# Nanobody mutations against a Flavobacteriales four helix bundle protein

Target, the four helix bundle protein: MPTDEKFGLTSQMKRCAISIPSNIAEGAGRNNPKEFIHFLGIASGSCYELETQLILLSELQMKNNQDIMPTLQHLTEIQKMIYKLKSSLTSKGLESKL

Starting nanobody binder, numbered sequentially like the target: QVQLQESGGGLVQAGGSLRLSCAASGSLSSADIVGWYRQAPGKQREFVAISLLRITKYAGSVKGRFTISRDNAKNTVYLQMNSLEPEDTAVYYCNVMSSEGHYWGQGTQVTVSA

Modelled complex:
């Protein structure tokens, strides 16, 4: 295994990866669209943070770009899903008040 | 539009097991977020389990006893519930979040008797 810096980055990446489904789960469990939008925003931030950390692994020559690309592609799909969910919740929030 | 249908609920004695299934009318993608929530009478809906790709997360009260899984070929999400306790009594709801929308099933009743 790599040095203390590599170990520290790996631990941060694990926390970011867990934070994504954790925040989505917490938001979806609340029956309040504004709260869900808030937690989706946190999940999106964790996606960007993990993306940055994956790019850093490649830049520090700890992983090749080919090794991280599948995960980056999945993160992009998740970000698109979060964006669409947030947009839908904004519209439904207005509709449910009517 | 995805429709979700839960099954596998019922009455079981404490310590028993049940396996819930959730059939989706459309295709499930590996990037779709799938989960289970439950609601006991007079209480707010609470999180049980969620799966995103290979990452799973469980509520503390069910961790080690419940397992979420999915079979994308069958468009089905599962919840294996072991070591059931009376406090697990609730209506269990399947949840799917995809690029097309956010969908809930109609729920299946689980009753755990002492």
């Amino acid at each position: 295994m790599p040095t203390d810096e590599k170990f520290g980055l790996t631990s941060q990446m694990k926390r970011c990866a867990i934070s994504i489904p954790s925040n989505i789960a917490e938001g979806a469990g609340r029956n309040n669209p504004k709260e869900f939008i808030h937690f989706l925003g946190i999940a999106s931030g964790s996606c960007y943070e993990l993306e940055t950390q994956l790019i850093l692994l490649s830049e520090l020559q700890m992983k090749n770009n080919q090794d991280i690309m599948p995960t980056l592609q999945h993160l992009t799909e998740i970000q698109k899903m979060i964006y669409k969910l947030k947009s839908s919740l904004t519209s439904k929030g207005l509709e449910s008040k009517l | 539009q995805v429709q979700l249908q839960e099954s596998g609920g019922g009455l079981v004695q404490a310590g028993g097991s049940l396996r819930l299934s959730c059939a989706a009318s459309g295709s499930l993608s590996s990037a779709d977020i799938v989960g289970w929530y439950r609601q006991a009478p007079g209480k707010q809906r609470e999180f049980v389990a969620i799966s995103l790709l290979r990452i799973t997360k469980y509520a503390g009260s069910v961790k080690g006893r419940f397992t979420i899984s999915r079979d994308n070929a069958k468009n089905t999400v599962y919840l294996q519930m072991n070591s059931l306790e009376p406090e697990d009594t609730a209506v269990y709801y399947c949840n799917v979040m995809s690029s097309e929308g956010h969908y809930w099933g109609q729920g299946t009743q689980v009753t755990v008797s002492a």

All structures and binding effects are computed, not measured, and may be mistaken.

## Trial 1

True or false: M97E + S99G changes predicted binding very little.

Result: False; it deteriorates sharply. In CDR3, Met97 rests against target Ile24, while Ser99 grazes Met81 and Lys84. The variant has no reliable pose, perhaps because glutamate brings charge to a nonpolar surface.

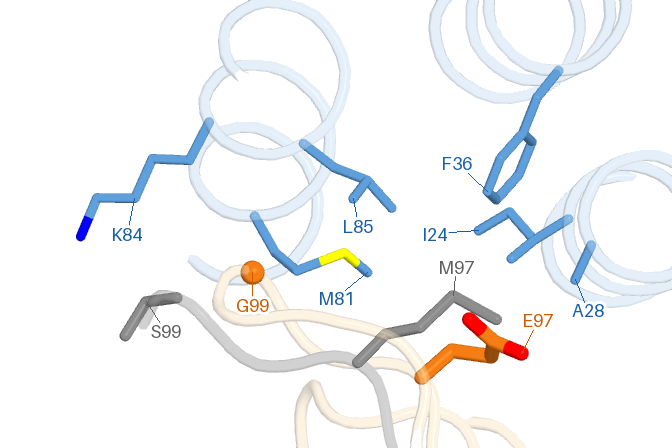
M97E + S99G near target Ile24, Met81 and Lys84, with old side chains gray, new ones orange and target residues blue. Only one of the repeated predictions is pictured each time, with dashes for its possible hydrogen bonds; the text follows the consensus of the predictions, so the two can differ.

## Trial 2

Could L53K + S98N give the binder a tighter hold?

Result: No, the predicted hold stays similar, so the parent remains. In CDR2, Lys53 trades leucine's contact with target His74 for a salt bridge to Glu77. Asn98 stays peripheral. Lost contacts with target Ala17 and Pro21 may offset the gains.

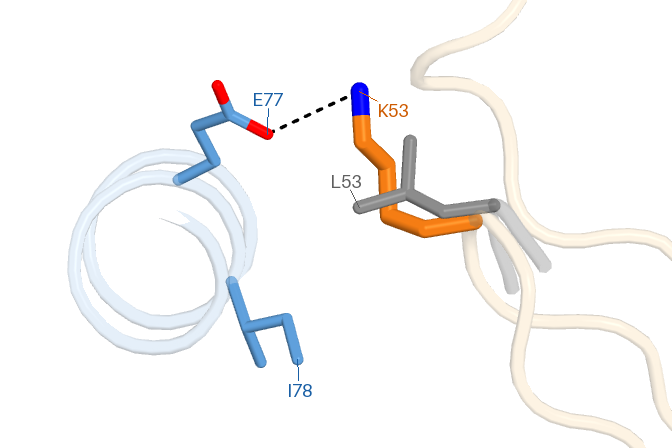
L53K by target Glu77 and Ile78, with the old binder laid onto the new pose.

## Trial 3

Does L52W + H102W compromise binding?

Result: No, it is a predicted improvement and becomes the parent. Trp52 keeps leucine's contacts with target Ile20, Pro21 and Ile78. In CDR3, Trp102 retains target Phe36 and adds Ala28 and Leu85. The larger rings plausibly bury more hydrophobic surface.

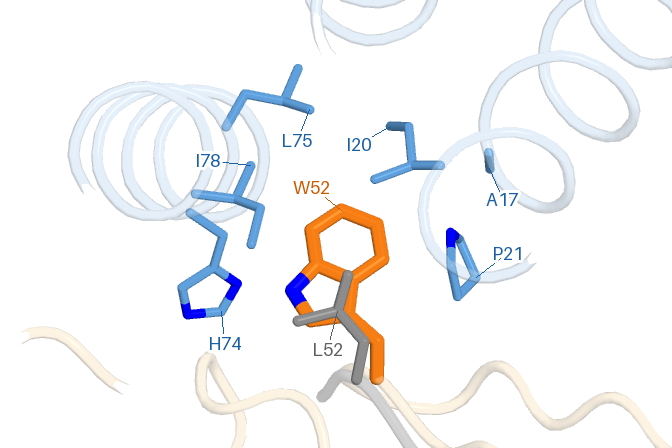
L52W among target Ile20, Pro21, Leu75 and Ile78.

## Trial 4

Consider A31S + W102K. Does it raise, lower or preserve binding?

Result: It greatly lowers predicted binding. In CDR1, Ser31 turns alanine's faint contacts into hydrogen bonds with target His74 and Glu77. However, Lys102 keeps only target Phe36, losing Ala28 and Leu85. A charged chain probably replaces the ring poorly.

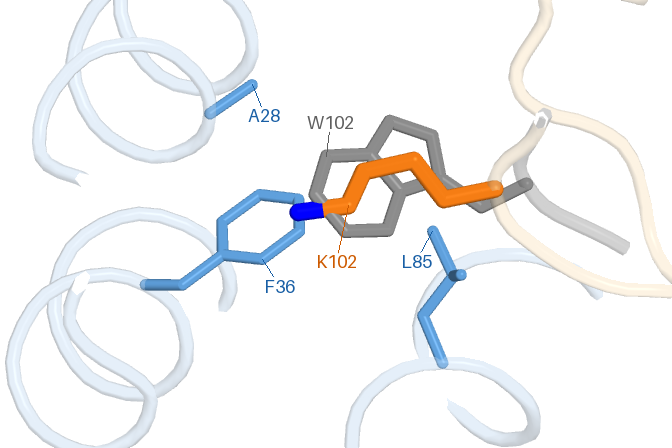
W102K near target Ala28, Phe36 and Leu85.

## Trial 5

Would A31L + S99T outcompete the parent for the target?

Result: No, it is predicted to lose. Leu31 sits more firmly against target His74 and Glu77, while Thr99 meets Met81 and forms a backbone hydrogen bond with Lys84. These added contacts do not explain the decline.

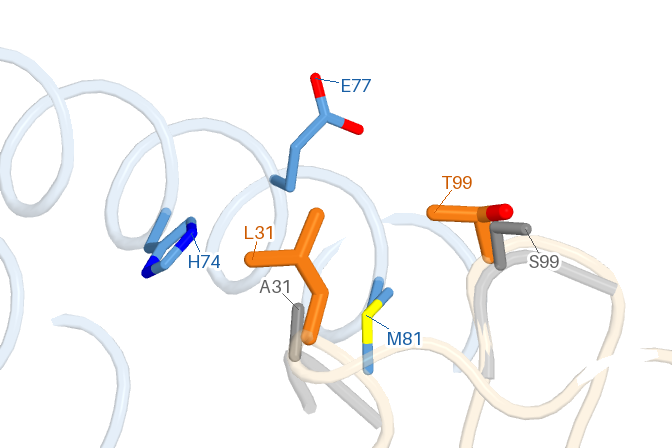
A31L + S99T beside target His74, Glu77 and Met81.

## Trial 6

By your best estimate, does I33N + S98N strengthen, weaken or preserve binding?

Result: It weakens it greatly, by this estimate, leaving no credible pose. CDR1's Ile33 lies against target Ile24 and Ile78, which may suit a polar amide poorly. S98N, at the fringe, appears tolerable in trial 2, so suspicion falls on Asn33.

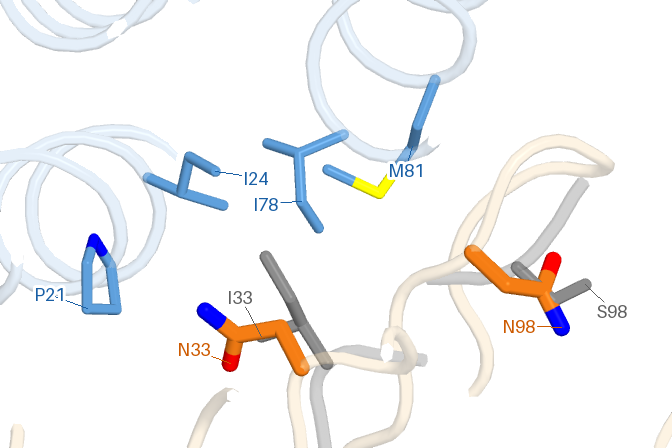
I33N + S98N near target Ile24, Ile78 and Met81.

## Trial 7

True or false: D32E + L53F changes predicted binding very little.

Result: False; it deteriorates. Glu32 gives up aspartate's slight touch on target Met81, while Phe53 keeps His74 and adds Thr71. Binder Met97 loses target Ile82, but the contacts offer no clear cause.

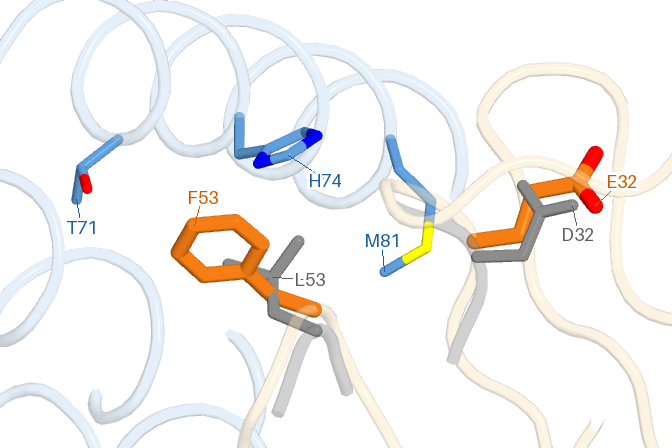
D32E + L53F near target Thr71, His74 and Met81.

## Trial 8

Could K57R + S98V give the binder a tighter hold?

Result: Yes, a tighter hold is predicted, making this the parent. CDR2's Arg57 keeps lysine's hydrogen bond to target Ser22 and also reaches Ile18, while Trp52 gains target Leu75. Val98 only skims target Met81, as serine does. Arginine's reach may help, though neither mutation is tested alone.

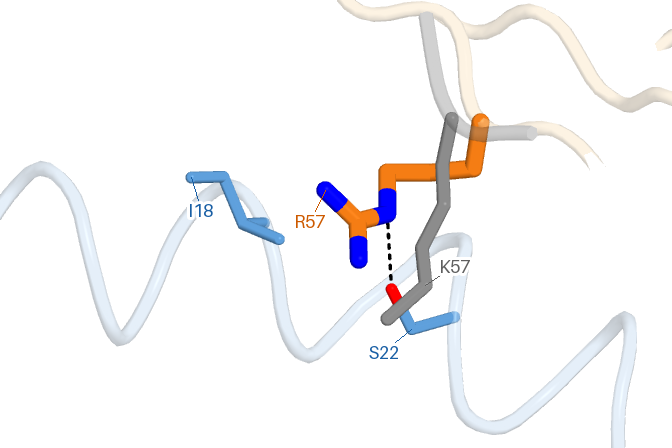
K57R beside target Ile18 and Ser22.

## Trial 9

Does D32W + L53H compromise binding?

Result: Yes, severely, in the prediction. The parent's Asp32 brushes target Met81 and its Leu53 leans on His74, but the variant cannot be placed with confidence. Tryptophan's bulk or histidine's polarity could be responsible.

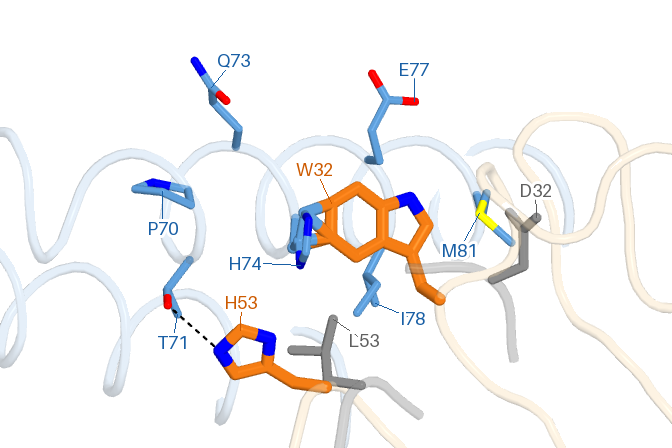
D32W + L53H near target His74, Glu77 and Met81.

## Trial 10

Consider V98W + S99D. Does it raise, lower or preserve binding?

Result: It lowers predicted binding steeply, and no dependable pose emerges. In the parent, Val98 is marginal and Ser99 makes a backbone hydrogen bond with target Lys84. The replacements might distort CDR3.

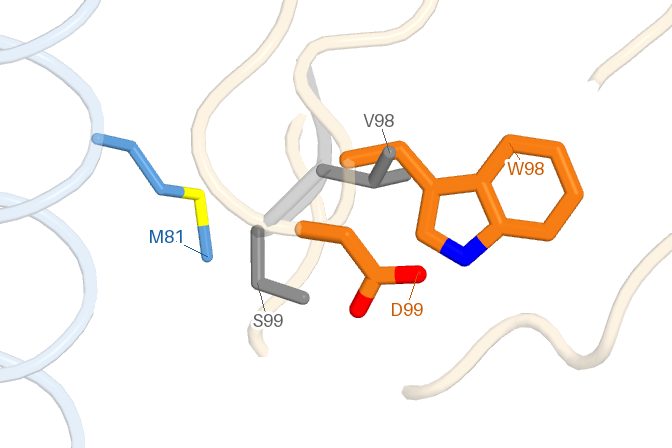
V98W + S99D near target Met81, with the variant laid onto the parent's pose.

## Trial 11

Would I50A + G101V outcompete the parent?

Result: No, it is expected to lose badly, with its pose unresolved. CDR2's Ile50 covers target Pro21, Ile24 and Ala25, where alanine would probably leave a gap. Gly101 hardly meets target Lys84, but valine could restrict the loop's shape.

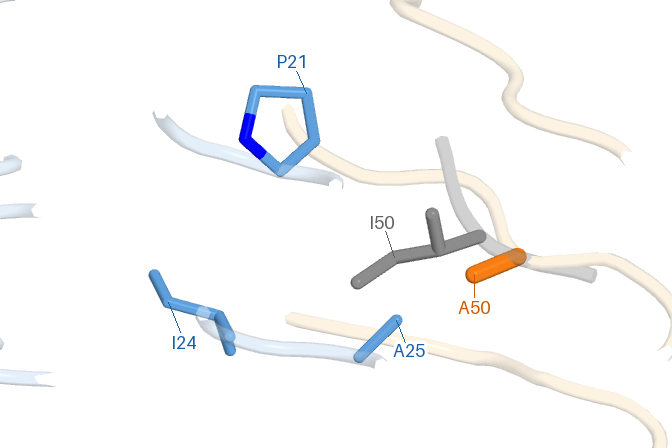
I50A facing target Pro21, Ile24 and Ala25.

## Trial 12

What is your estimate: does A31L + W52V strengthen, weaken or preserve binding?

Result: It weakens it greatly, by this estimate, and the pose shifts. Val52 exchanges tryptophan's contacts with target Ile20, Pro21, Leu75 and Ile78 for Ile24 alone, and Leu31 loses alanine's contact with His74. Valine seems too short to span this patch.

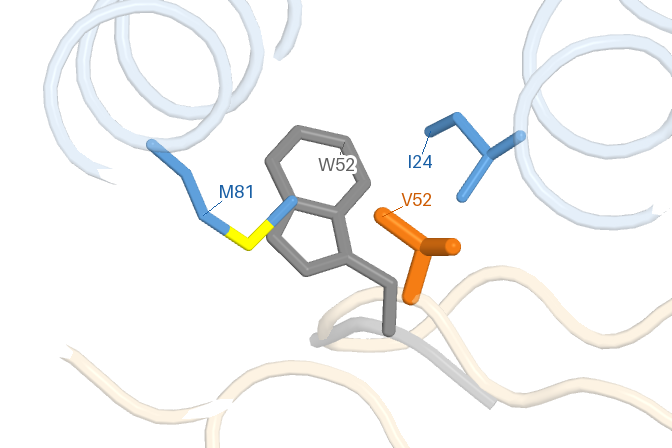
W52V near target Ile24 and Met81, with the old binder laid onto the new pose.

## Trial 13

True or false: E100R + W102F changes predicted binding very little.

Result: True, and the parent stays. Arg100 keeps the backbone hydrogen bond with target Lys84 despite the charge reversal. Phe102 gives up target Ile24 and Ala28 but holds Phe36 and Leu85, suggesting that a smaller aromatic ring suffices.

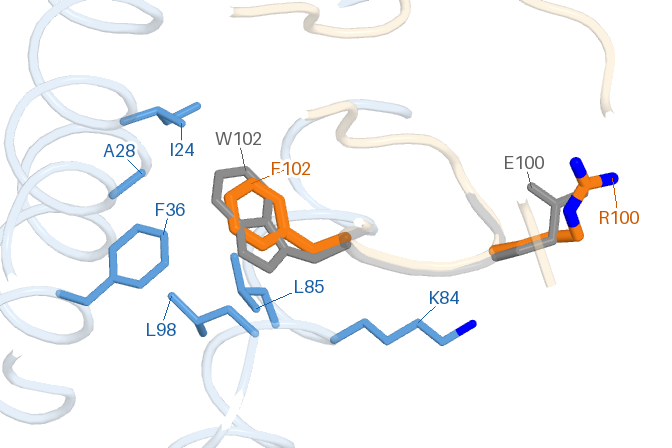
E100R + W102F near target Phe36, Lys84 and Leu85.

## Trial 14

Could I55L + V98N give the binder a tighter hold?

Result: No, a looser hold is predicted. In CDR2, Leu55 keeps target Ala17 but loses Pro21, and Trp52 loses target Leu75. Asn98 remains at the edge of target Met81. Isoleucine's branching may fit this surface better.

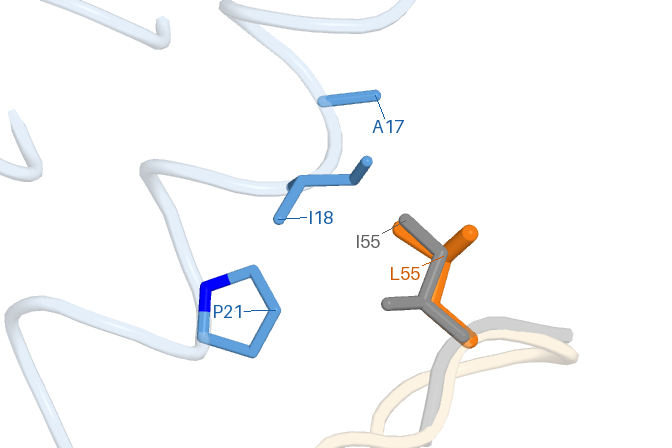
I55L beside target Ala17, Ile18 and Pro21.

## Trial 15

Does S99Q + G101E compromise binding?

Result: Yes, heavily, with no trustworthy pose predicted. Both positions lie by target Lys84 in the parent. This is another large loss involving Gly101, hinting that CDR3 needs glycine's flexibility.

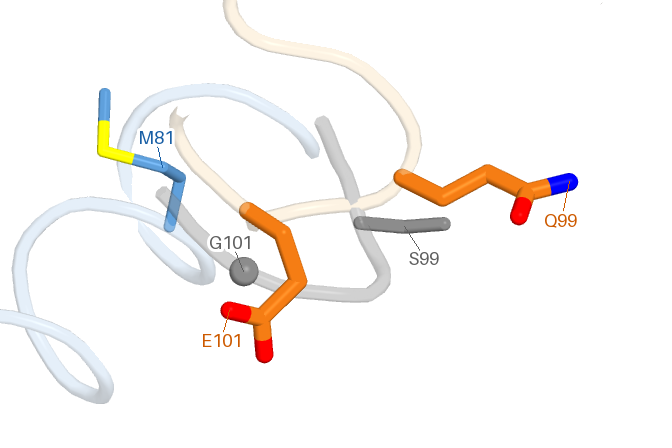
S99Q + G101E near target Met81.

## Trial 16

Consider W52L + W102L. Does it raise, lower or preserve binding?

Result: It lowers predicted binding substantially. Leu52 keeps target Ile20, Pro21 and Ile78 but loses Leu75; Leu102 keeps Phe36 and Leu85 but loses Ile24 and Ala28. Both remain hydrophobic, so ring size or shape probably matters at one or both sites.

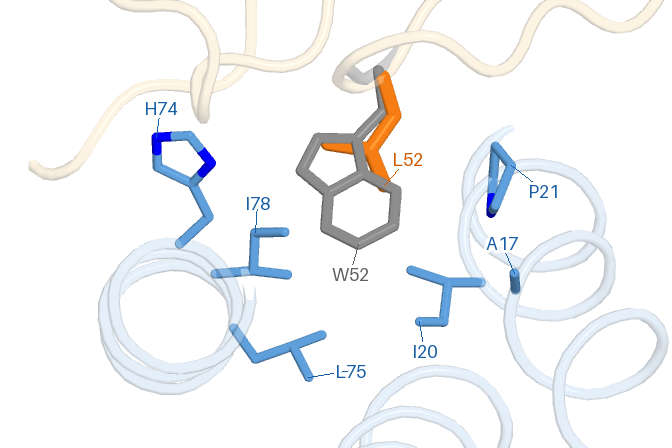
W52L among target Ile20, Pro21, Leu75 and Ile78.

## Trial 17

Would I33T + W102F outcompete the parent?

Result: Yes, it is predicted to, and it becomes the parent. Thr33 sits more lightly than isoleucine on target Ile24 and Ile78. Phe102 holds target Phe36 and Leu85, while framework Trp104 picks up Ala28 and Ala31 gains Glu77. Threonine, branched like isoleucine but smaller, may let neighbors settle, though the credit cannot be divided.

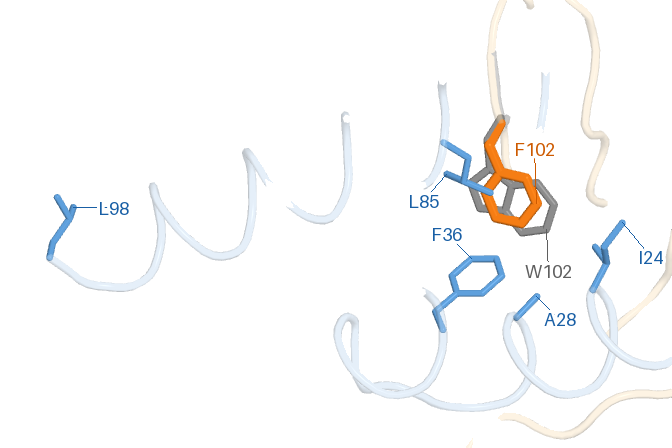
W102F near target Ala28, Phe36 and Leu85.

## Trial 18

By your estimate, does D32S + S99E strengthen, weaken or preserve binding?

Result: It preserves it, by this estimate, and is not adopted. Ser32 still grazes target Met81, and Glu99 retains the backbone hydrogen bond with Lys84, which needs no particular side chain. Arg57 loses its hydrogen bond to target Ser22.

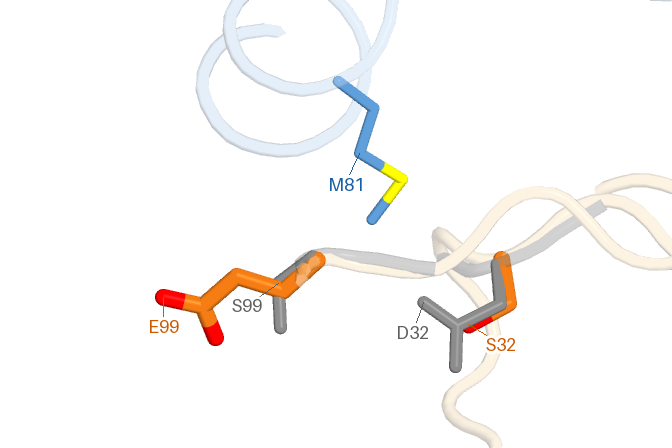
D32S + S99E near target Met81.

## What this target wants

The best design carries I33T + L52W + K57R + S98V + H102F and is predicted to bind far better than the start: QVQLQESGGGLVQAGGSLRLSCAASGSLSSADTVGWYRQAPGKQREFVAISWLRITRYAGSVKGRFTISRDNAKNTVYLQMNSLEPEDTAVYYCNVMVSEGFYWGQGTQVTVSA

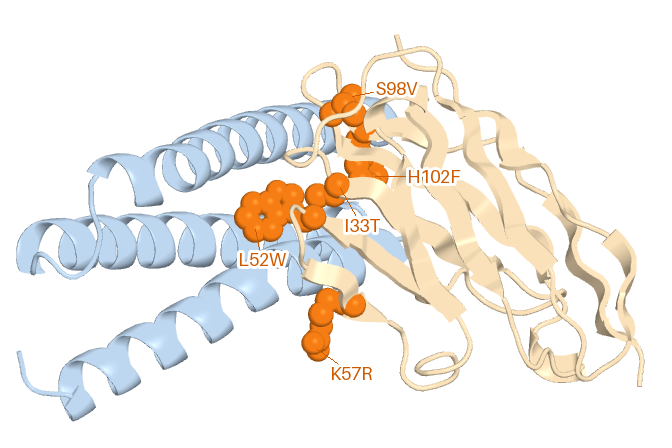
The final complex, with the target pale blue, the binder pale orange and side chains that differ from the start as orange spheres.

The predictions favor broad hydrophobic coverage of the target's helices, with two aromatic anchors: Trp52 against target Ile20, Pro21, Leu75 and Ile78, and phenylalanine or tryptophan at 102 against Phe36 and Leu85. Nonpolar Ile50, Ile55 and Met97 extend the coverage, while framework Tyr37, Arg45, Phe47 and Trp104 meet the target around Ala25 and Ala28.

At the rim, the favored binder has a small Ala31, a compact, branched Thr33, and Arg57 reaching target Ile18 and Ser22. Binder positions 99 and 100 can accept charge, apparently because their hydrogen bonds to target Lys84 use the backbone.

The predictions argue against shrinking 50 or 52, placing leucine or lysine at 102, charging 97, putting asparagine at 33, enlarging 31 or 32, and replacing Gly101. Since every mutation comes paired, these are inferences. Extra contacts alone do not guarantee better predicted binding.